# Fitting a minibinder to an HNH endonuclease

This site on an HNH endonuclease poses a mixed chemical problem: nonpolar side chains on its helices lie beside acidic loops and arginines. A binder has to cover the greasy surface while leaving the charged groups with water or suitable partners.

Target sequence: MQTFLPYRSFVYSARVLDRQRLGKQRVETMQIMTALVEGTGWIHHPVTKMWRGYENSLMSYQYAICGEWVRRGYVDNVCLDKTLALFQSLPRNRRQPQDPHWLGKKKVHSSHRRNLLRKDPEWYGQFNWPEAPSTEPDYFYPQPLEI

Starting minibinder, 94 residues: SRLADAAESAGTWLRGRMERAKDQDEFLKAVAVGVKIYESYFDDYDAASEEDRRELREIKRRGDDAKRSGRPFTDEEKREIADLFERLFERLMQ

Computed backbone of the complex, before any changes:
């Protein structure tokens, strides 16, 4: 369970994901939104906590992920629509645009690049990232803001 | 900008959905989702002009009318609707 962000840019992050991870990311982003909105499923996962209060930004992330999937010629009949329905069910004061406080922080994005290099060194090696592949999962999870 | 990126991605997604629609039911669902995307996400940014909102209401009216009548859109009508959505999202990118 993750929201892969090798870059602060959602669009550029989506464009570099390998096919398998890009495809799965659509489902996992929908599951994170489910947890944030309905309070079920992955509610205690660190990635869910990272996005709490940033549901509008998470919706933007899902647009980038699902948009890239379709741009590559694949089909998304479900994930964008269900994620949007969850987002729409929120009261208006929870749908306002707000970038996560952790977006753009080196520790976050570098940890994602290290882990992607570990997962598929041939695919991610082409991007000339300076990080060495991690030897085990070592994602940096920023602390959520109080409230 | 984040708004422009989201509009480009949403537009790409919607075009794909509408092109793959195999029948009228799937096309009408794609139209409904396109309206929902625009109204629920992009309208919150106060980025749409009144003319854009009027165009969106017309697309919604055409979809509702087709659903009530049961008459399928012609291929030309489908292209017109797809082009209208593309222009709506392109204006958000500016």
């Amino acid at each position: 369970m993750q929201t892969f962000l090798p870059y602060r840019s959602f669009v550029y992050s989506a464009r570099v994901l390998d096919r398998q991870r890009l495809g799965k990311q659509r489902v996992e982003t929908m599951q994170i939104m489910t947890a944030l909105v309905e309070g079920t499923g992955w509610i205690h996962h660190p990635v869910t906590k990272m996005w709490r209060g940033y549901e509008n930004s998470l919706m933007s992330y899902q647009y980038a992920i699902c948009g890239e999937w379709v741009r590559r010629g694949y089909v998304d009949n479900v994930c964008l629509d269900k994620t949007l329905a969850l987002f729409q069910s929120l009261p208006r004061n929870r749908r306002q645009p707000q970038d996560p406080h952790w977006l753009g922080k080196k520790k976050v994005h570098s940890s994602h690049r290290r882990n992607l290099l570990r997962k598929d060194p041939e695919w991610y090696g082409q991007f000339n990232w300076p990080e060495a592949p991690s030897t085990e999962p070592d994602y940096f999870y920023p602390q959520p803001l109080e409230i | 900008s984040r708004l422009a990126d989201a509009a480009e991605s949403a537009g790409t997604w919607l075009r794909g959905r509408m092109e793959r629609a195999k029948d009228q039911d799937e096309f009408l669902k794609a139209v409904a989702v396109g309206v929902k995307i625009y109204e629920s996400y992009f309208d919150d940014y106060d980025a749409a002009s009144e003319e854009d909102r009027r165009e969106l209401r017309e697309i919604k009216r055409r979809g509702d009318d087709a659903k009530r009548s049961g008459r399928p859109f012609t291929d030309e009508e489908k292209r017109e609707i797809a082009d209208l959505f593309e222009r709506l999202f392109e204006r958000l990118m500016q």

Each round edits the running best, initially this starting design, which meets the target through helices 1 and 2. All structures and binding effects here are computed estimates that only experiments could confirm.

## Round 1: Ser9→Leu/Asp44→Glu

What happens when Ser9→Leu/Asp44→Glu enlarges a side chain on each contacting helix? Computed binding goes down sharply, and the starting design stays. Binder Ser9 originally rests against target Tyr63, while binder Asp44 forms salt bridges with target Arg92 and Arg95. The variant cannot be placed reliably, so its contacts are unknown and neither edit can be singled out.

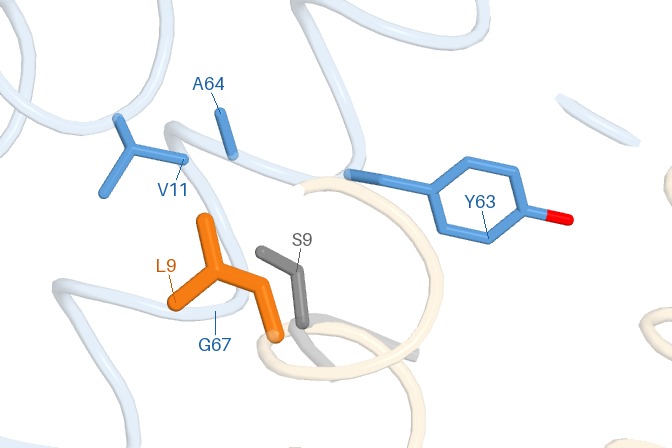
Ser9→Leu near target Tyr63 and Gly67, with the old side chain gray, the new one orange and target residues blue. Each close-up shows one of several predicted models, with close polar atoms joined by dashes; the text counts only contacts that most of the models share.

## Round 2: Trp13→Phe

How does Trp13→Phe fare in helix 1? The calculation strongly favors it, making it the running best. Phenylalanine gives up tryptophan's hydrogen bonding to target Asp76 but still nestles against target Cys66, Val70, Asp76 and Leu80.

Binder Arg17 gains a hydrogen bond to target Asn77 and takes over the salt bridge to target Asp81 from binder Lys36. Binder Lys36 and Arg2 also lose contact with target Leu84 and Ser60, respectively. The smaller ring may let the helix settle better while still covering the nonpolar patch.

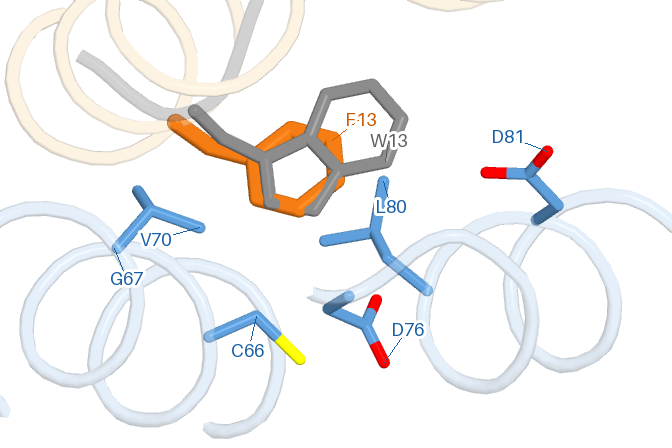
Trp13→Phe among target Cys66, Val70, Asp76 and Leu80.

## Round 3: Lys36→Glu/Ser40→Leu

What does Lys36→Glu/Ser40→Leu do in helix 2? The pair is expected to hurt greatly and is dropped. In the running best, binder Lys36 hydrogen-bonds through its backbone to target Gln88, and binder Ser40 grazes target Phe87 and Gln88. No dependable arrangement emerges for the variant; reversed charge, added bulk or both could be responsible.

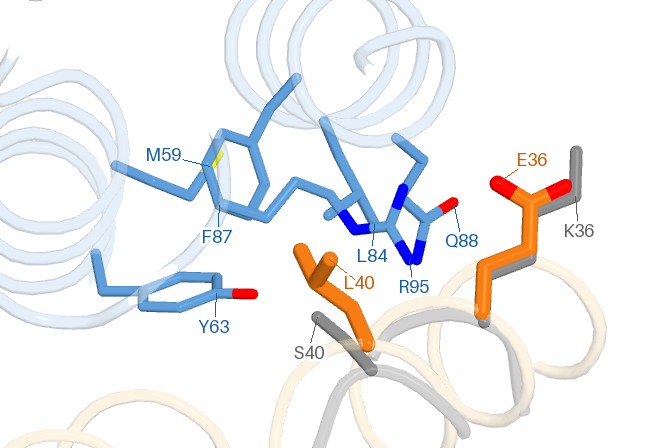
Lys36→Glu/Ser40→Leu laid onto the earlier design's pose, near target Leu84, Phe87 and Gln88.

## Round 4: Tyr38→Leu

Does Tyr38→Leu in helix 2 change anything? Computed binding goes up, and the edit is carried forward. Neither side chain makes lasting contact with the target, so contacts do not explain the gain. An effect on the binder's own packing is one possibility.

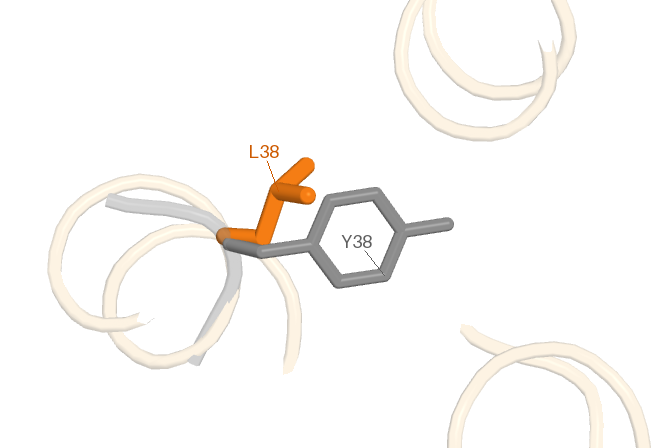
Tyr38→Leu, with no target residue close enough to draw.

## Round 5: Asp44→Val

What follows when Asp44→Val removes a charge from helix 2? Computed binding holds about level, so Asp44 stays. Valine loses the salt bridge to target Arg95 but lies against that residue and its neighbor Gln96. Binder Asp43 now pairs with target Arg92 and Arg95, which may compensate.

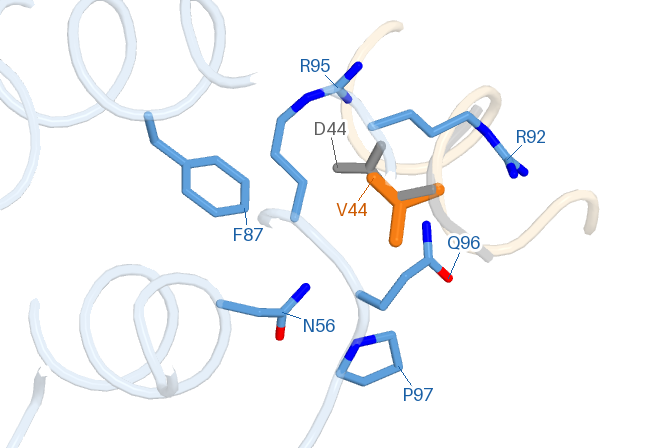
Asp44→Val beside target Arg92, Arg95 and Gln96.

## Round 6: Lys36→Ala/Asp44→Ala

How does trimming helix 2 with Lys36→Ala/Asp44→Ala turn out? It is disfavored by the calculation and set aside. Binder Ala36 keeps the backbone hydrogen bond to target Gln88, but binder Ala44 loses the salt bridge and only brushes target Arg95 and its surroundings. Although binder Asp43 picks up that arginine, binder Arg20 loses its hydrogen bond to target Gly73. Reduced packing at position 44 may contribute, but neither edit is tested alone.

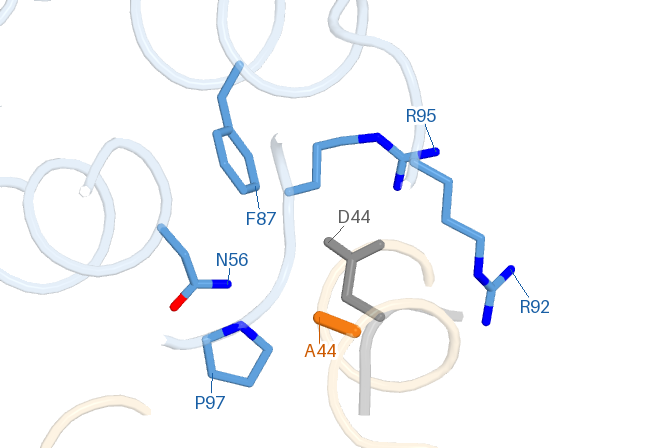
Asp44→Ala near target Asn56, Arg95 and Pro97.

## Round 7: Arg2→Phe/Ala10→Phe

What comes of adding rings to helix 1 with Arg2→Phe/Ala10→Phe? Computed binding falls steeply, and the running best stands. Before the edits, binder Arg2 touches target Ser57 and pairs with target Asp99, while binder Ala10 sits against target Tyr63. The variant's placement is too uncertain to interpret, though a lost charge pair and crowding are both plausible.

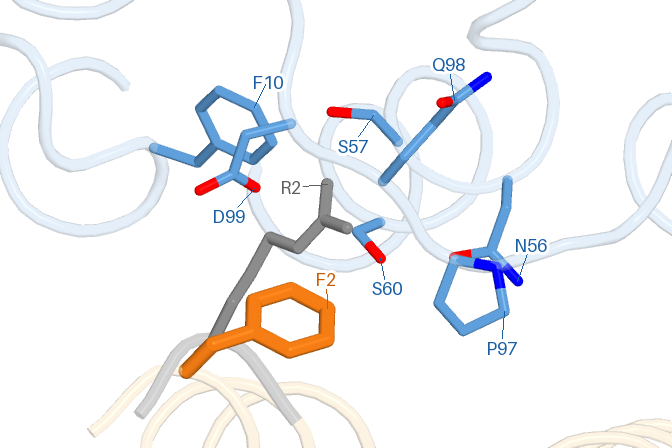
Arg2→Phe laid onto the earlier design's pose, near target Phe10, Ser57 and Asp99.

## Round 8: Tyr41→Leu/Glu58→Arg

Where does Tyr41→Leu/Glu58→Arg, in helices 2 and 3, take the design? The pair is expected to help, and both edits join the running best. Binder Leu41 only skims target Tyr63, where tyrosine made fuller contact, and binder Ala6 now reaches that ring. Binder Asp44 loses packing against target Arg95 but keeps its salt bridge. Binder position 58 has no persistent target contact before or after. Repacking around target Tyr63 may matter, but the credit cannot be divided.

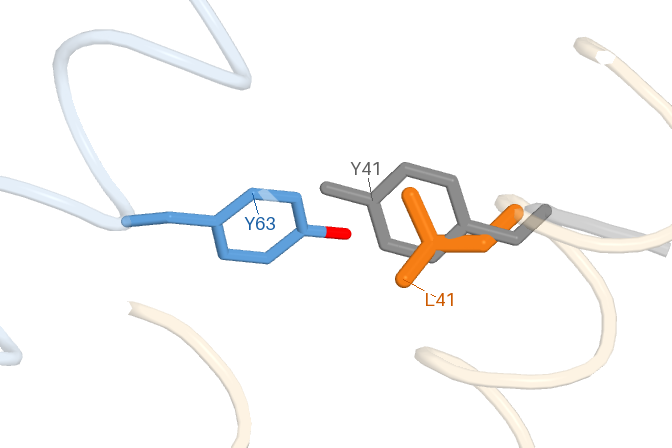
Tyr41→Leu beside target Tyr63.

## Round 9: Phe13→Ser

What if Phe13→Ser puts a small polar group on helix 1? The calculation heavily disfavors it, so Phe13 remains. Serine hydrogen-bonds to the backbone of target Gly67 but abandons the ring's contacts with target Cys66, Val70, Asp76 and Leu80. Binder Arg17 also loses its hydrogen bonds to target Asp76 and Asn77. New contacts elsewhere apparently cannot repay uncovering the nonpolar patch.

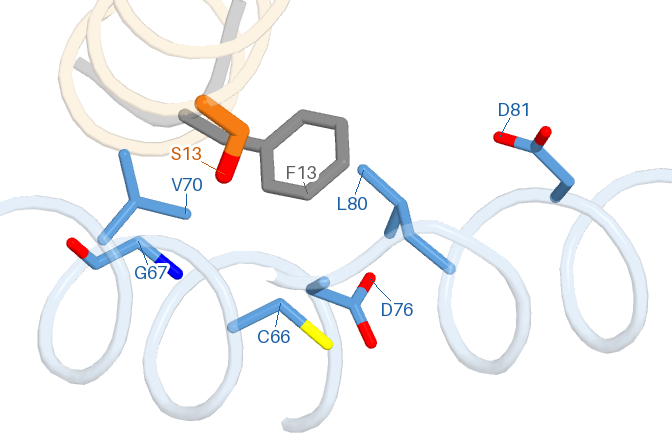
Phe13→Ser among target Cys66, Gly67, Val70 and Leu80.

## Round 10: Ala6→Trp

How does helix 1 respond to Ala6→Trp? Computed binding goes down, and alanine is retained. Tryptophan trades contact with target Tyr63 for target Asn56, Ser57 and Ser60, hydrogen-bonding to the last. Binder Arg2 shifts its packing from target Phe10 to Asp99, and binder Arg20 leaves target Val75. Exchanging nonpolar partners for polar ones may be a poor bargain.

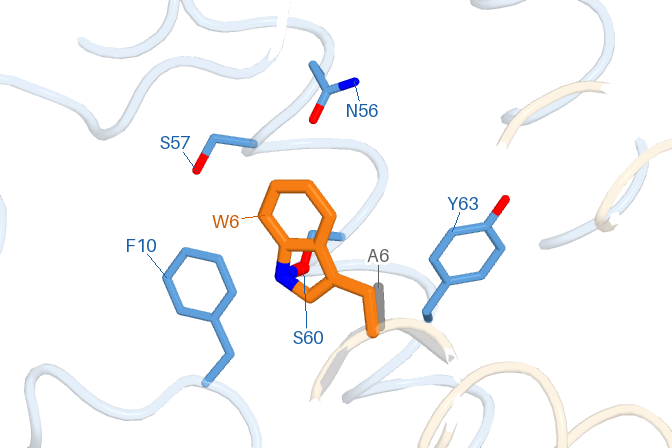
Ala6→Trp near target Asn56, Ser57, Ser60 and Tyr63.

## Round 11: Glu26→Met

What is the effect of Glu26→Met in helix 2? The calculation is essentially indifferent, and Glu26 stays. Both side chains only graze target Asn77, suggesting that charge matters little at this fringe position.

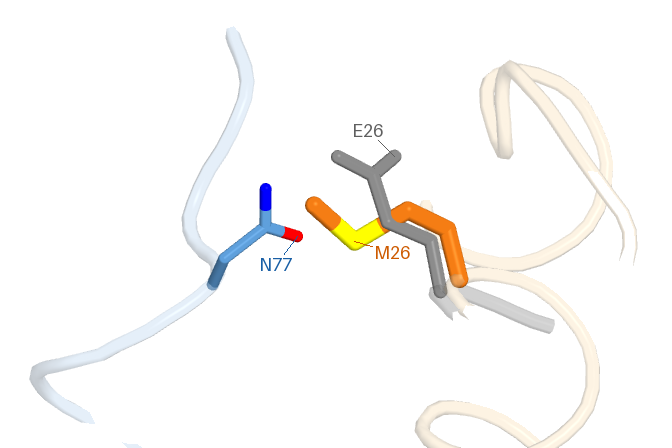
Glu26→Met near target Asn77.

## Round 12: Thr12→Ser

Does removing a methyl group from helix 1 with Thr12→Ser matter? Computed binding scarcely moves, and the edit is not kept. Threonine leans on target Arg71, whereas serine makes only glancing contact with target Gly67 and Arg71. The methyl group seems to contribute little.

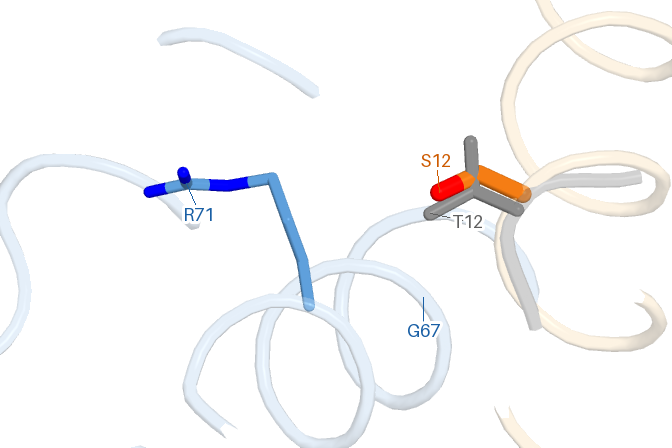
Thr12→Ser beside target Gly67 and Arg71.

## Round 13: Lys36→Gln

What happens when Lys36→Gln neutralizes a side chain on helix 2? It is expected neither to help nor to hurt, so Lys36 remains. The hydrogen bond to target Gln88 comes from the binder's backbone and survives, while binder Ser40 gains contact with the same residue. The positive charge appears dispensable.

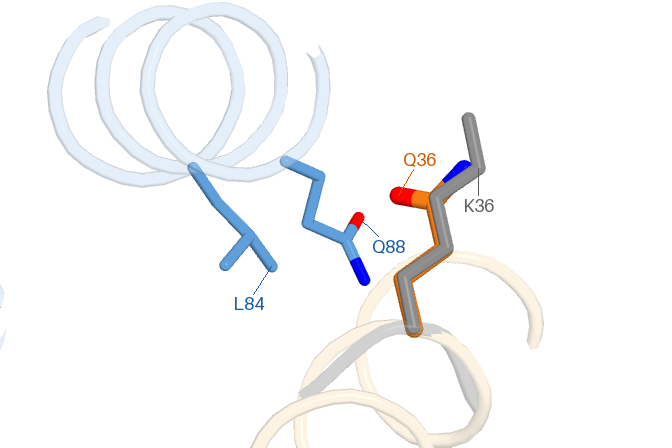
Lys36→Gln near target Leu84 and Gln88.

## Round 14: Ile37→Val

How does shortening a helix 2 side chain with Ile37→Val play out? Computed binding is about the same, leaving Ile37 in place. Valine loses target Leu80 but still meets target Tyr63 and Leu84, which may be enough nonpolar contact here.

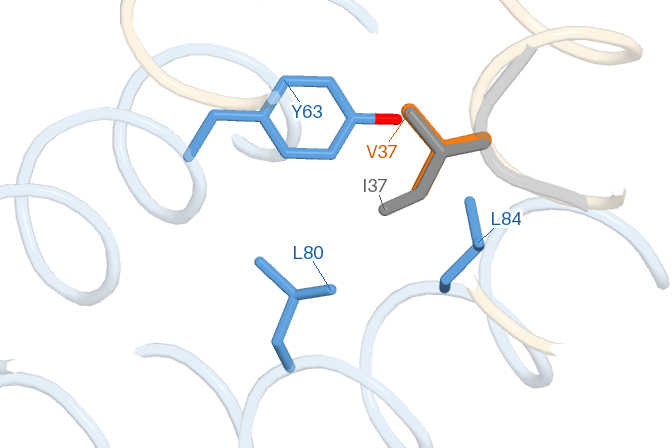
Ile37→Val among target Tyr63, Leu80 and Leu84.

## Round 15: Phe13→Val/Ser40→Ala

What results from Phe13→Val/Ser40→Ala in helices 1 and 2? The pair is disfavored by the calculation and discarded. Binder Val13 keeps contact with target Cys66, Val70 and Leu80 but not Asp76, and binder Ala40 sits more closely against target Gln88 than serine did. Binder Arg17 loses target Asn77 while gaining a salt bridge to target Asp76. Valine may underfill the patch, although its effect cannot be separated from alanine's.

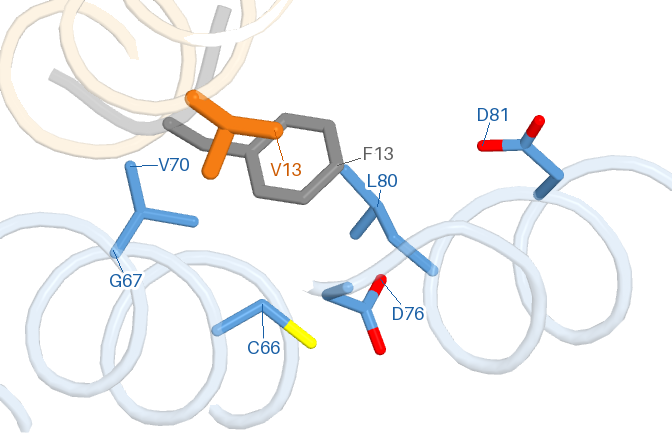
Phe13→Val among target Cys66, Val70, Asp76 and Leu80.

## What this target wants from a binder

The overall best design carries Trp13→Phe/Tyr38→Leu/Tyr41→Leu/Glu58→Arg. Its computed binding is far above the start's, and its interface is confidently modelled.

Final sequence: SRLADAAESAGTFLRGRMERAKDQDEFLKAVAVGVKILESLFDDYDAASEEDRRELRRIKRRGDDAKRSGRPFTDEEKREIADLFERLFERLMQ

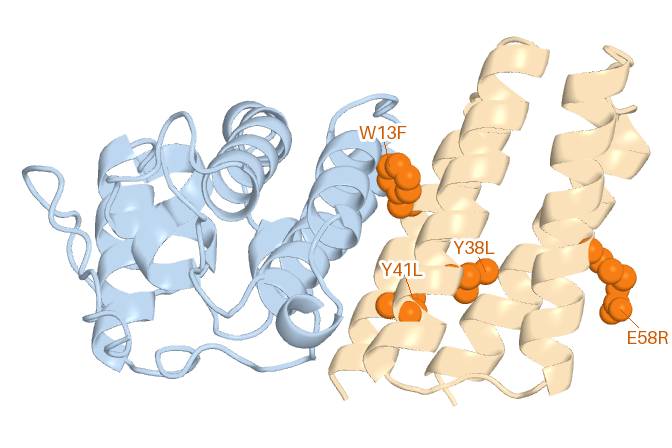
The final complex, with the target pale blue, the binder pale orange and side chains that differ from the start as orange spheres.

The predictions favor phenylalanine at binder position 13, against target Cys66, Val70 and Leu80, over both bulkier tryptophan and small, polar serine. Around target Tyr63, the favored design uses small residues at binder positions 6, 9 and 10 and a branched nonpolar one at 37. Leucine is favored at binder position 38, as is Leu41 together with Arg58, despite little direct contact.

Charged side chains border this center: binder Arg2 pairs with target Asp99, binder Arg17 meets target Asn77 and Asp81, and binder Arg20 holds the target backbone around Gly73. Binder Asp44 pairs with target Arg95, though valine is predicted to serve about equally with binder Asp43 nearby. Binder positions 12, 26 and 36 tolerate the single edits tried.

The calculations argue against stripping the ring from position 13 or placing a bulky one at 6. They also suggest caution about enlarging positions 9, 10 and 40, although that evidence comes only from paired edits.